The target is the probable chemoreceptor glutamine deamidase CheD from Leptospira.

Target sequence: MCLISFHWTGHFVMKQKVYLNIGEAYFTSGIYEIRTILGSCVSVCLFHERTKHSAINHILLPGSLGKLEEKQSLRYGITSMELLINEFVKLNIPRNELKAKIFGGSQTLKLTTNNAGPKNIMFVKDFLQTEKIPIISEDTGGELYRKLVFHTDNYDVFITKLQPNVSTEILTQERHFETKVRERMVKKTSVFTF

Starting minibinder sequence: DRLDEPPGLLRREPDGLRIVAFSLPDLRFATIYLKAEGAIRNARRRGGPRAAERVRERARRLRERLEEAAAEGPEPLESAFERARRELRELE

Computed backbone of the complex, before any changes:
Amino acid sequence: MCLISFHWTGHFVMKQKVYLNIGEAYFTSGIYEIRTILGSCVSVCLFHERTKHSAINHILLPGSLGKLEEKQSLRYGITSMELLINEFVKLNIPRNELKAKIFGGSQTLKLTTNNAGPKNIMFVKDFLQTEKIPIISEDTGGELYRKLVFHTDNYDVFITKLQPNVSTEILTQERHFETKVRERMVKKTSVFTF
Amino acid sequence: DRLDEPPGLLRREPDGLRIVAFSLPDLRFATIYLKAEGAIRNARRRGGPRAAERVRERARRLRERLEEAAAEGPEPLESAFERARRELRELE
């Protein structure tokens, strides 16, 4: 215990890691590295410096991957963002003291089936502008997928652009997510079976 | 007392909350649950156990309406959600 004084105790503290999957959101007052991988999805990193609360989501608008009614897609996106903001409001954190950083929204050229990336970016920007929440940092668009690390102690975000061979697996995960969302939307509208 | 959590939608950690919602109905249930939890806590703080109990019972009925509406379809669910949001806001 008393081997090497200041170097031992000060340099071996590692942040806990939280891995965020597509469709998930995370709220915390703790100190974490929140990690996720972004294809066409957009992550909003929302934080309040004074109270040290932060949140992150992983948005993919359902209609942005296919034919669906844009009204339902917008409802999904709006509800996801309201849920994120509501946790701050419940703590009496003023909405006008929140700051946002946004990332993702890639458009891969290999699969030209939709414009999910640009649509996700446009939605998030429109929402944050309407809510008067400033976007103070941004890395969106392009053709490469991203690895994101959000640090909840200083709100820094680190982005690594991913090589094309990794993008195929991520695209498969996004398509799987879209399929699950479509199946739930269809089932819930068709019969009493809930 | 407590509200039943929506199954599989929330995962609580010591200083964090993970929300797992793959659909608009899931998001709406999670939203109403979290708002109700806050309203009950505020009512207990301001008016004690009886006030909290009244809010909890009202929130339980709103959740039941949400479940019934979900079984009817997406438009009834949207209407029930908006009503529940308004009523919970009035309890703040």

No experiment stands behind these structures or binding outcomes; all are computed predictions.

Round 1 makes two replacements in the binder, E13F and D26K. E13, on the first strand, hydrogen-bonds to target Y26 and rests against it, while D26, in the first helix, forms a salt bridge with target R184. Introduced into the binder, the pair gives a predicted affinity that is severely compromised, and the starting sequence remains the working design. No reliable complex emerges. Lysine may repel R184, but the loss could come from either change.

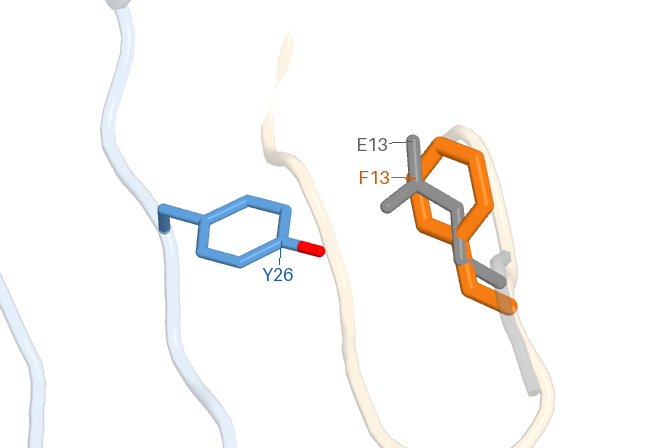
Binder E13F beside target Y26, with the old side chain gray, the new one orange and the target blue. The close-ups each come from a single predicted structure, whose polar contacts are dashed; the description keeps to bonds found in a majority of the models.

Round 2 combines A21R with D26E. The binder's loop residue A21 only grazes target G23 and Y76, and D26 pairs with target R184. So here's the deal with this variant: it is predicted to bind far worse, with no dependable placement. Arginine may crowd the loop, or glutamate may hold its charge too far out.

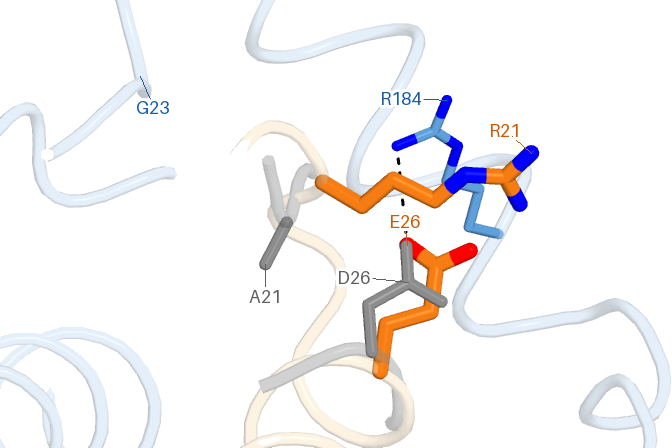
Binder A21R and D26E with target G23 and R184.

Round 3 tries L17M alone, on the binder's second strand, where L17 shares a backbone hydrogen bond with target F27. Due to L17M, the modelled interaction is undermined, and the binding geometry becomes uncertain. Methionine can make the same backbone bond, so leucine's branched, less flexible side chain probably matters.

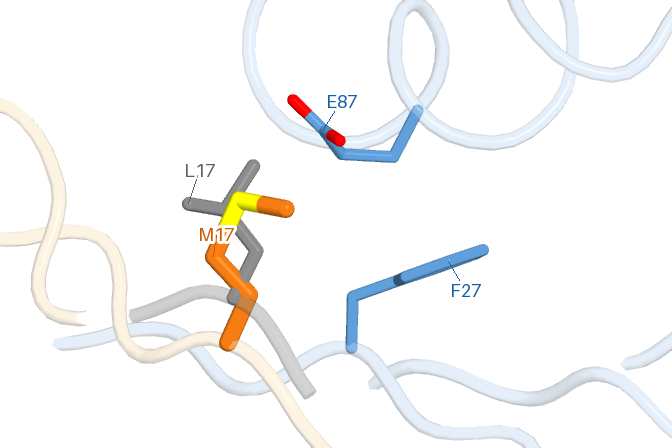
Binder L17M with target F27 and E87.

Round 4 pairs S23A with L27H. Binder S23 lies in a loop against target R184, and L27, in the first helix, nestles against target Y76, T79 and S80. Together they give a predicted affinity that is roughly conserved, and neither is kept. A23 hardly reaches R184, while H27 still meets Y76 and makes a backbone hydrogen bond to T79. The binder shifts, and contacts gained elsewhere may offset those lost.

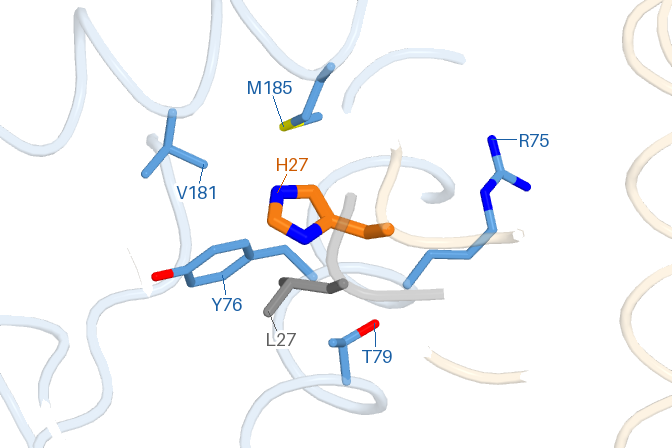
Binder L27H with target R75, Y76, T79, V181 and M185, the old binder overlaid on the new pose.

Round 5 brings I19V and F22D. On the binder's second strand, I19 bonds to the backbone of target A25 and touches L83, while F22, in the following loop, leans on target F177. This variant is predicted to bind better and becomes the working design. V19 keeps both contacts and adds target F27. D22 forms salt bridges with target K180 and R184, as binder D26 loses its own. An acid facing this basic patch plausibly explains the gain, though valine may contribute.

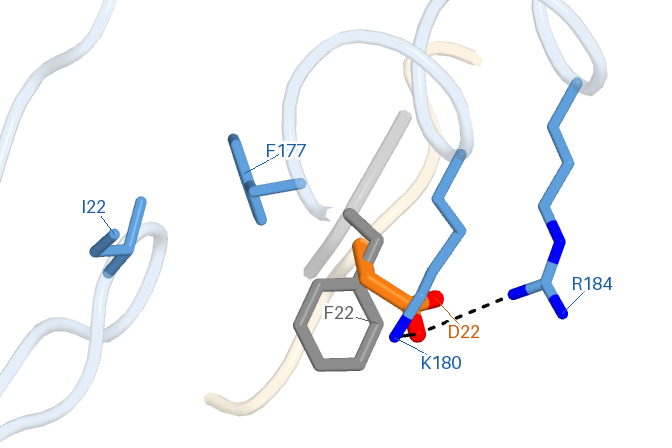
Binder F22D with target I22, F177, K180 and R184.

Round 6 applies L17P and V19A. Binder L17 and V19 pair with the target backbone at F27 and A25, respectively; both touch F27, and V19 also meets L83. Due to these replacements, the computed interaction is badly undermined, leaving no trustworthy pose. Proline lacks the amide hydrogen used in strand pairing and alanine buries less surface, so either could loosen the strand.

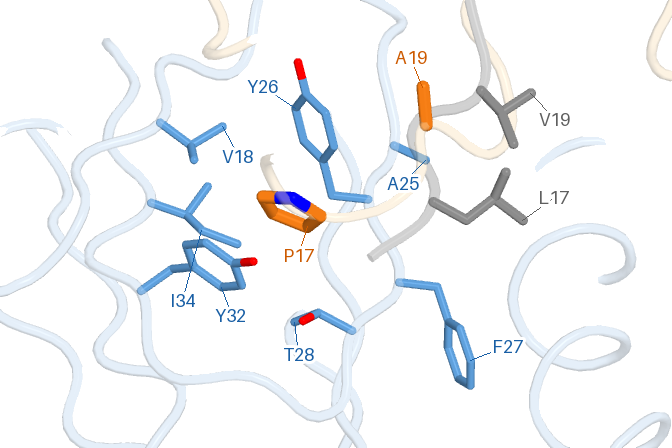
Binder V19A and L17P with target V18, A25, Y26, F27, T28, Y32 and I34.

Round 7 tests S23V and R63L. Binder S23 contacts target R184, and R63, in the second helix, contacts target F194. Introduced together, they compromise the predicted affinity. V23 still touches R184, but L63 has no lasting partner, and binder P74 leaves target V186. The lost peripheral packing may be responsible, although valine could also suit the loop poorly.

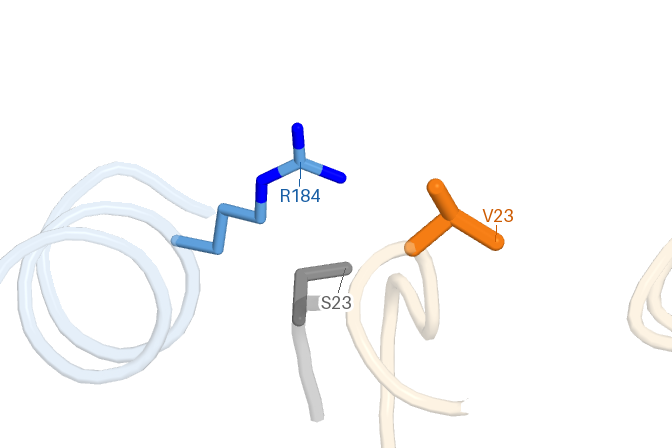
Binder S23V with target R184.

Round 8 makes A21K and D26P. Binder A21 brushes target G23 and Y76, and D26 has no persistent contact at this stage. Here's the deal with this pair: the binder is expected to bind far worse. It cannot be placed reliably, so contacts offer no explanation. Proline may distort the first helix, and lysine, like arginine earlier, may be too large at position 21.

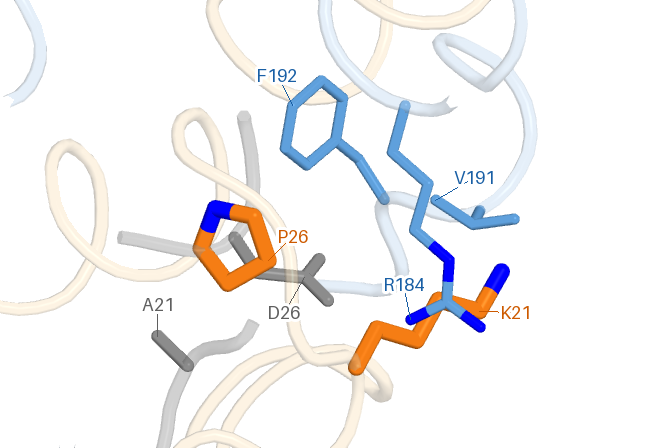
Binder A21K and D26P with target R184, V191 and F192, the variant overlaid on the earlier design's pose.

Round 9 introduces V20K on the binder's second strand, where valine scarcely reaches target E24. Due to V20K, the predicted interaction is reinforced, and the working design takes it up. K20 lies against E24, and neighboring binder A21 gains a backbone hydrogen bond with target G23. No salt bridge appears, but a longer, positive side chain beside the acid may help extend the strand pairing.

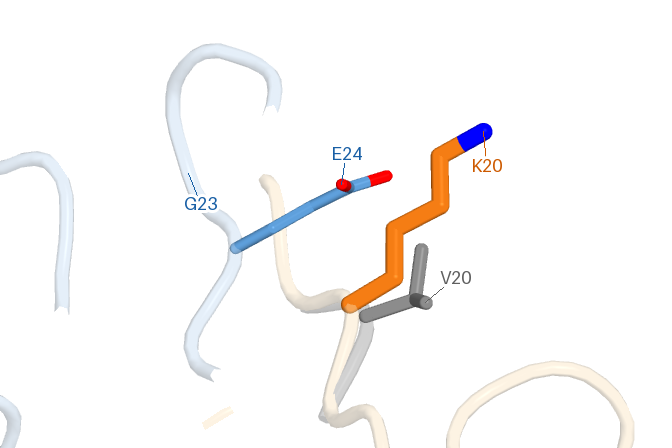
Binder V20K with target G23 and E24.

Round 10 combines G16A and R28F. Binder G16, on the second strand, skims target Y26, F27 and T28, while R28, in the first helix, sits near the similarly charged target R75. The pair gives a computed affinity that is greatly improved, and both are carried forward. A16 fits against target Y26, T28 and Y32, and F28 against R75 and T79. Binder E82 gains a salt bridge to R75, while binder E13 and R63 lose their contacts. Filling a small gap and removing repulsion probably help, in unknown proportions.

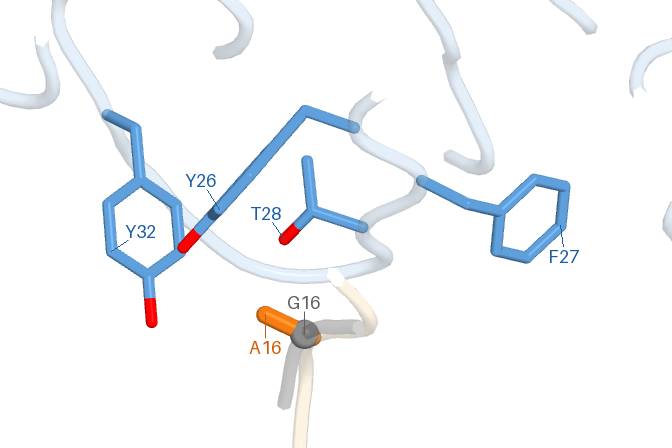
Binder G16A with target Y26, F27, T28 and Y32.

Round 11 tries R18M and E37R. On the binder's second strand, R18 hydrogen-bonds to the backbone of target Y19, forms a salt bridge with E24 and lies against Y26. Binder E37, in the first helix, pairs with target K90. This variant is predicted to bind far worse. M18 touches target L20, E24 and Y26 without the polar bonds, and R37 finds no stable partner. Losing charge pairing at both sites is the likely cost.

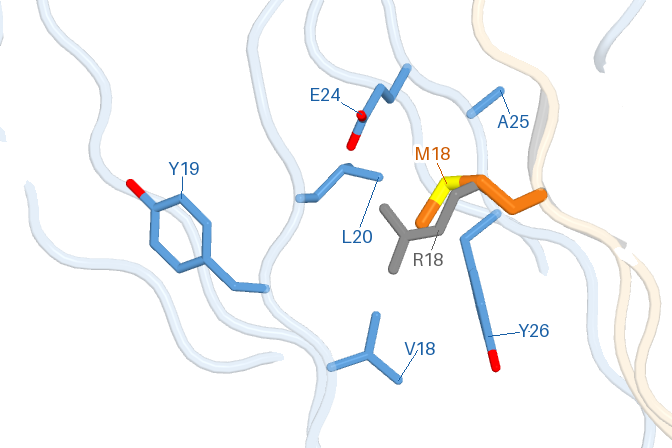
Binder R18M with target V18, Y19, L20, E24, A25 and Y26.

Round 12 joins R18M to P25I. Binder R18 engages target Y19, E24 and Y26, and P25, early in the first helix, rests on target V191. Due to these replacements, the modelled interaction is strongly undermined. The binder shifts, M18 again offers only packing, and I25 just brushes target R184. Two large losses sharing R18M suggest that arginine matters, though neither isolates it.

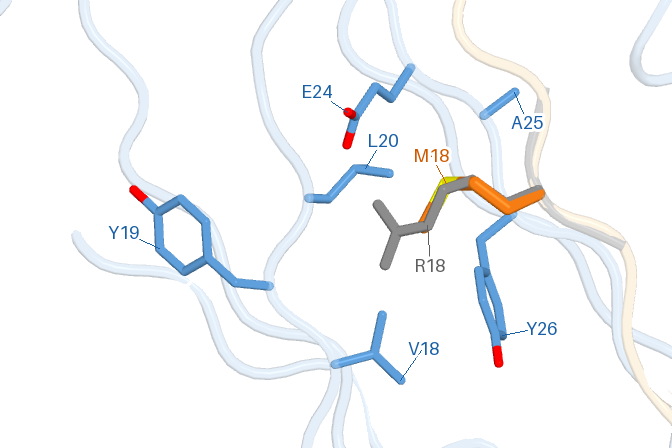
Binder R18M among target V18, Y19, L20, E24, A25 and Y26.

Round 13 makes D15M and L17R. The binder's loop residue D15 makes backbone hydrogen bonds with target T28 and S29, touches G30 and Y32, and hydrogen-bonds to Y32. Binder L17 pairs with and rests on target F27. Introduced into the binder, they give a predicted affinity that is heavily compromised. Their backbone bonds survive in a shifted pose, but M15 loses Y32. R17 trades packing against F27 for a salt bridge to target E87, close to the positive K90. That bridge apparently cannot repay the lost fit and added repulsion.

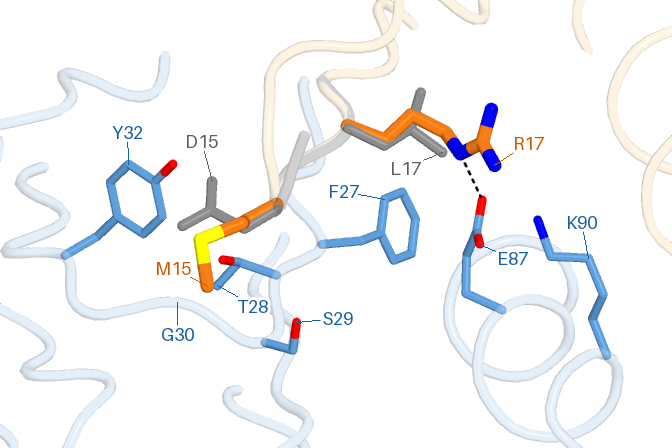
Binder D15M and L17R with target F27, T28, S29, G30, Y32, E87 and K90.

Round 14 tests A16L and E78S. Binder A16 sits against target Y26, T28 and Y32, and E78, in the third helix, forms a salt bridge with target R75. So here's the deal with this variant: its predicted binding is far worse. L16 loses T28, and S78 touches R75 without the bridge. Despite new contacts elsewhere, binder R18, D26 and F28 each lose an interaction. Leucine may be too bulky, and serine cannot balance R75's charge.

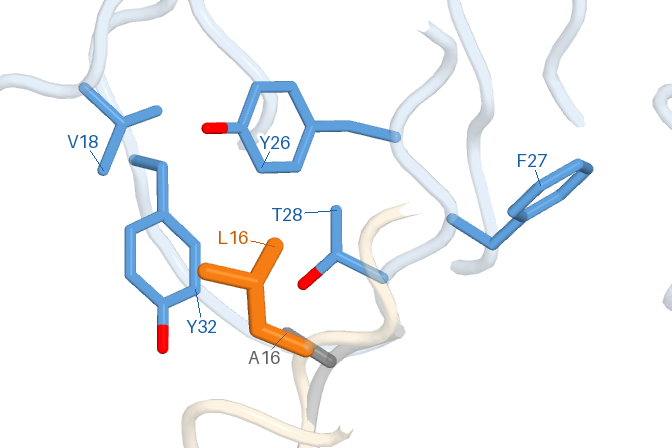
Binder A16L with target V18, Y26, F27, T28 and Y32.

Round 15 pairs A30V with R63Q. Binder A30, in the first helix, grazes target L83, and R63 no longer has a regular partner. With these replacements, the computed interaction is essentially undisturbed, and the working design stays unchanged. V30 remains marginal and Q63 unengaged, which probably explains the tolerance.

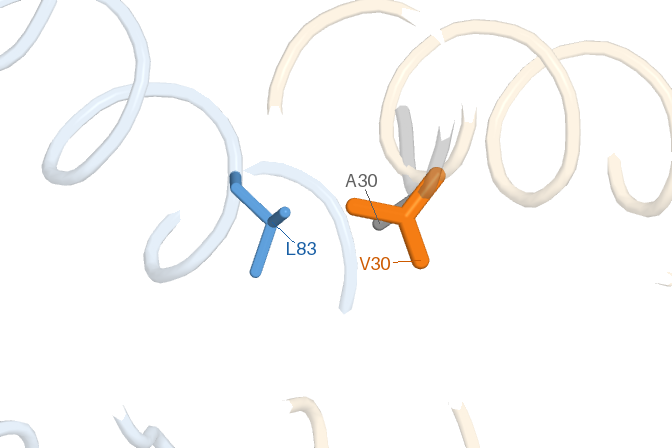
Binder A30V with target L83.

The best design overall comes from round 10. It carries G16A, I19V, V20K, F22D and R28F, has a confidently modelled interface, and is predicted to bind far better than the start.

Final sequence: DRLDEPPGLLRREPDALRVKADSLPDLFFATIYLKAEGAIRNARRRGGPRAAERVRERARRLRERLEEAAAEGPEPLESAFERARRELRELE

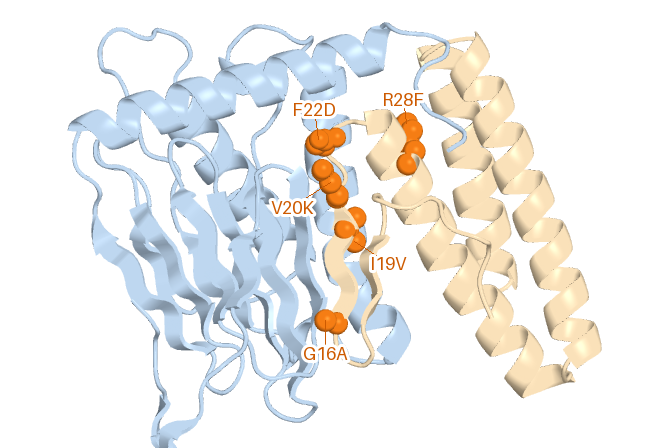
The whole final complex, with the target pale blue, the binder pale orange and the side chains that differ from the start as orange spheres.

The predictions favor a binder whose residues 15 to 21 pair, backbone to backbone, along target G23 to S29. Single replacements support leucine over methionine at binder position 17 and lysine over valine at 20. Combined replacements suggest aspartate at 15 for target Y32, a small alanine at 16, arginine at 18 for target E24 and the Y19 backbone, a branched hydrophobic residue at 19, and a small one at 21.

Beyond the strand, the models favor acids facing the target's basic residues: binder 22 toward K180, 26 toward R184, 37 toward K90, and 78 and 82 toward R75. Hydrophobic binder residues 24, 27 and 28 cover the target helix around R75, Y76 and T79. With the caution that most were tried in pairs, the changes to avoid are proline in the pairing strand, bulk at binder 16 or 21, replacing binder D26, stripping the polar groups from 15 or 18, and placing positive charge beside target R75, K90 or R184.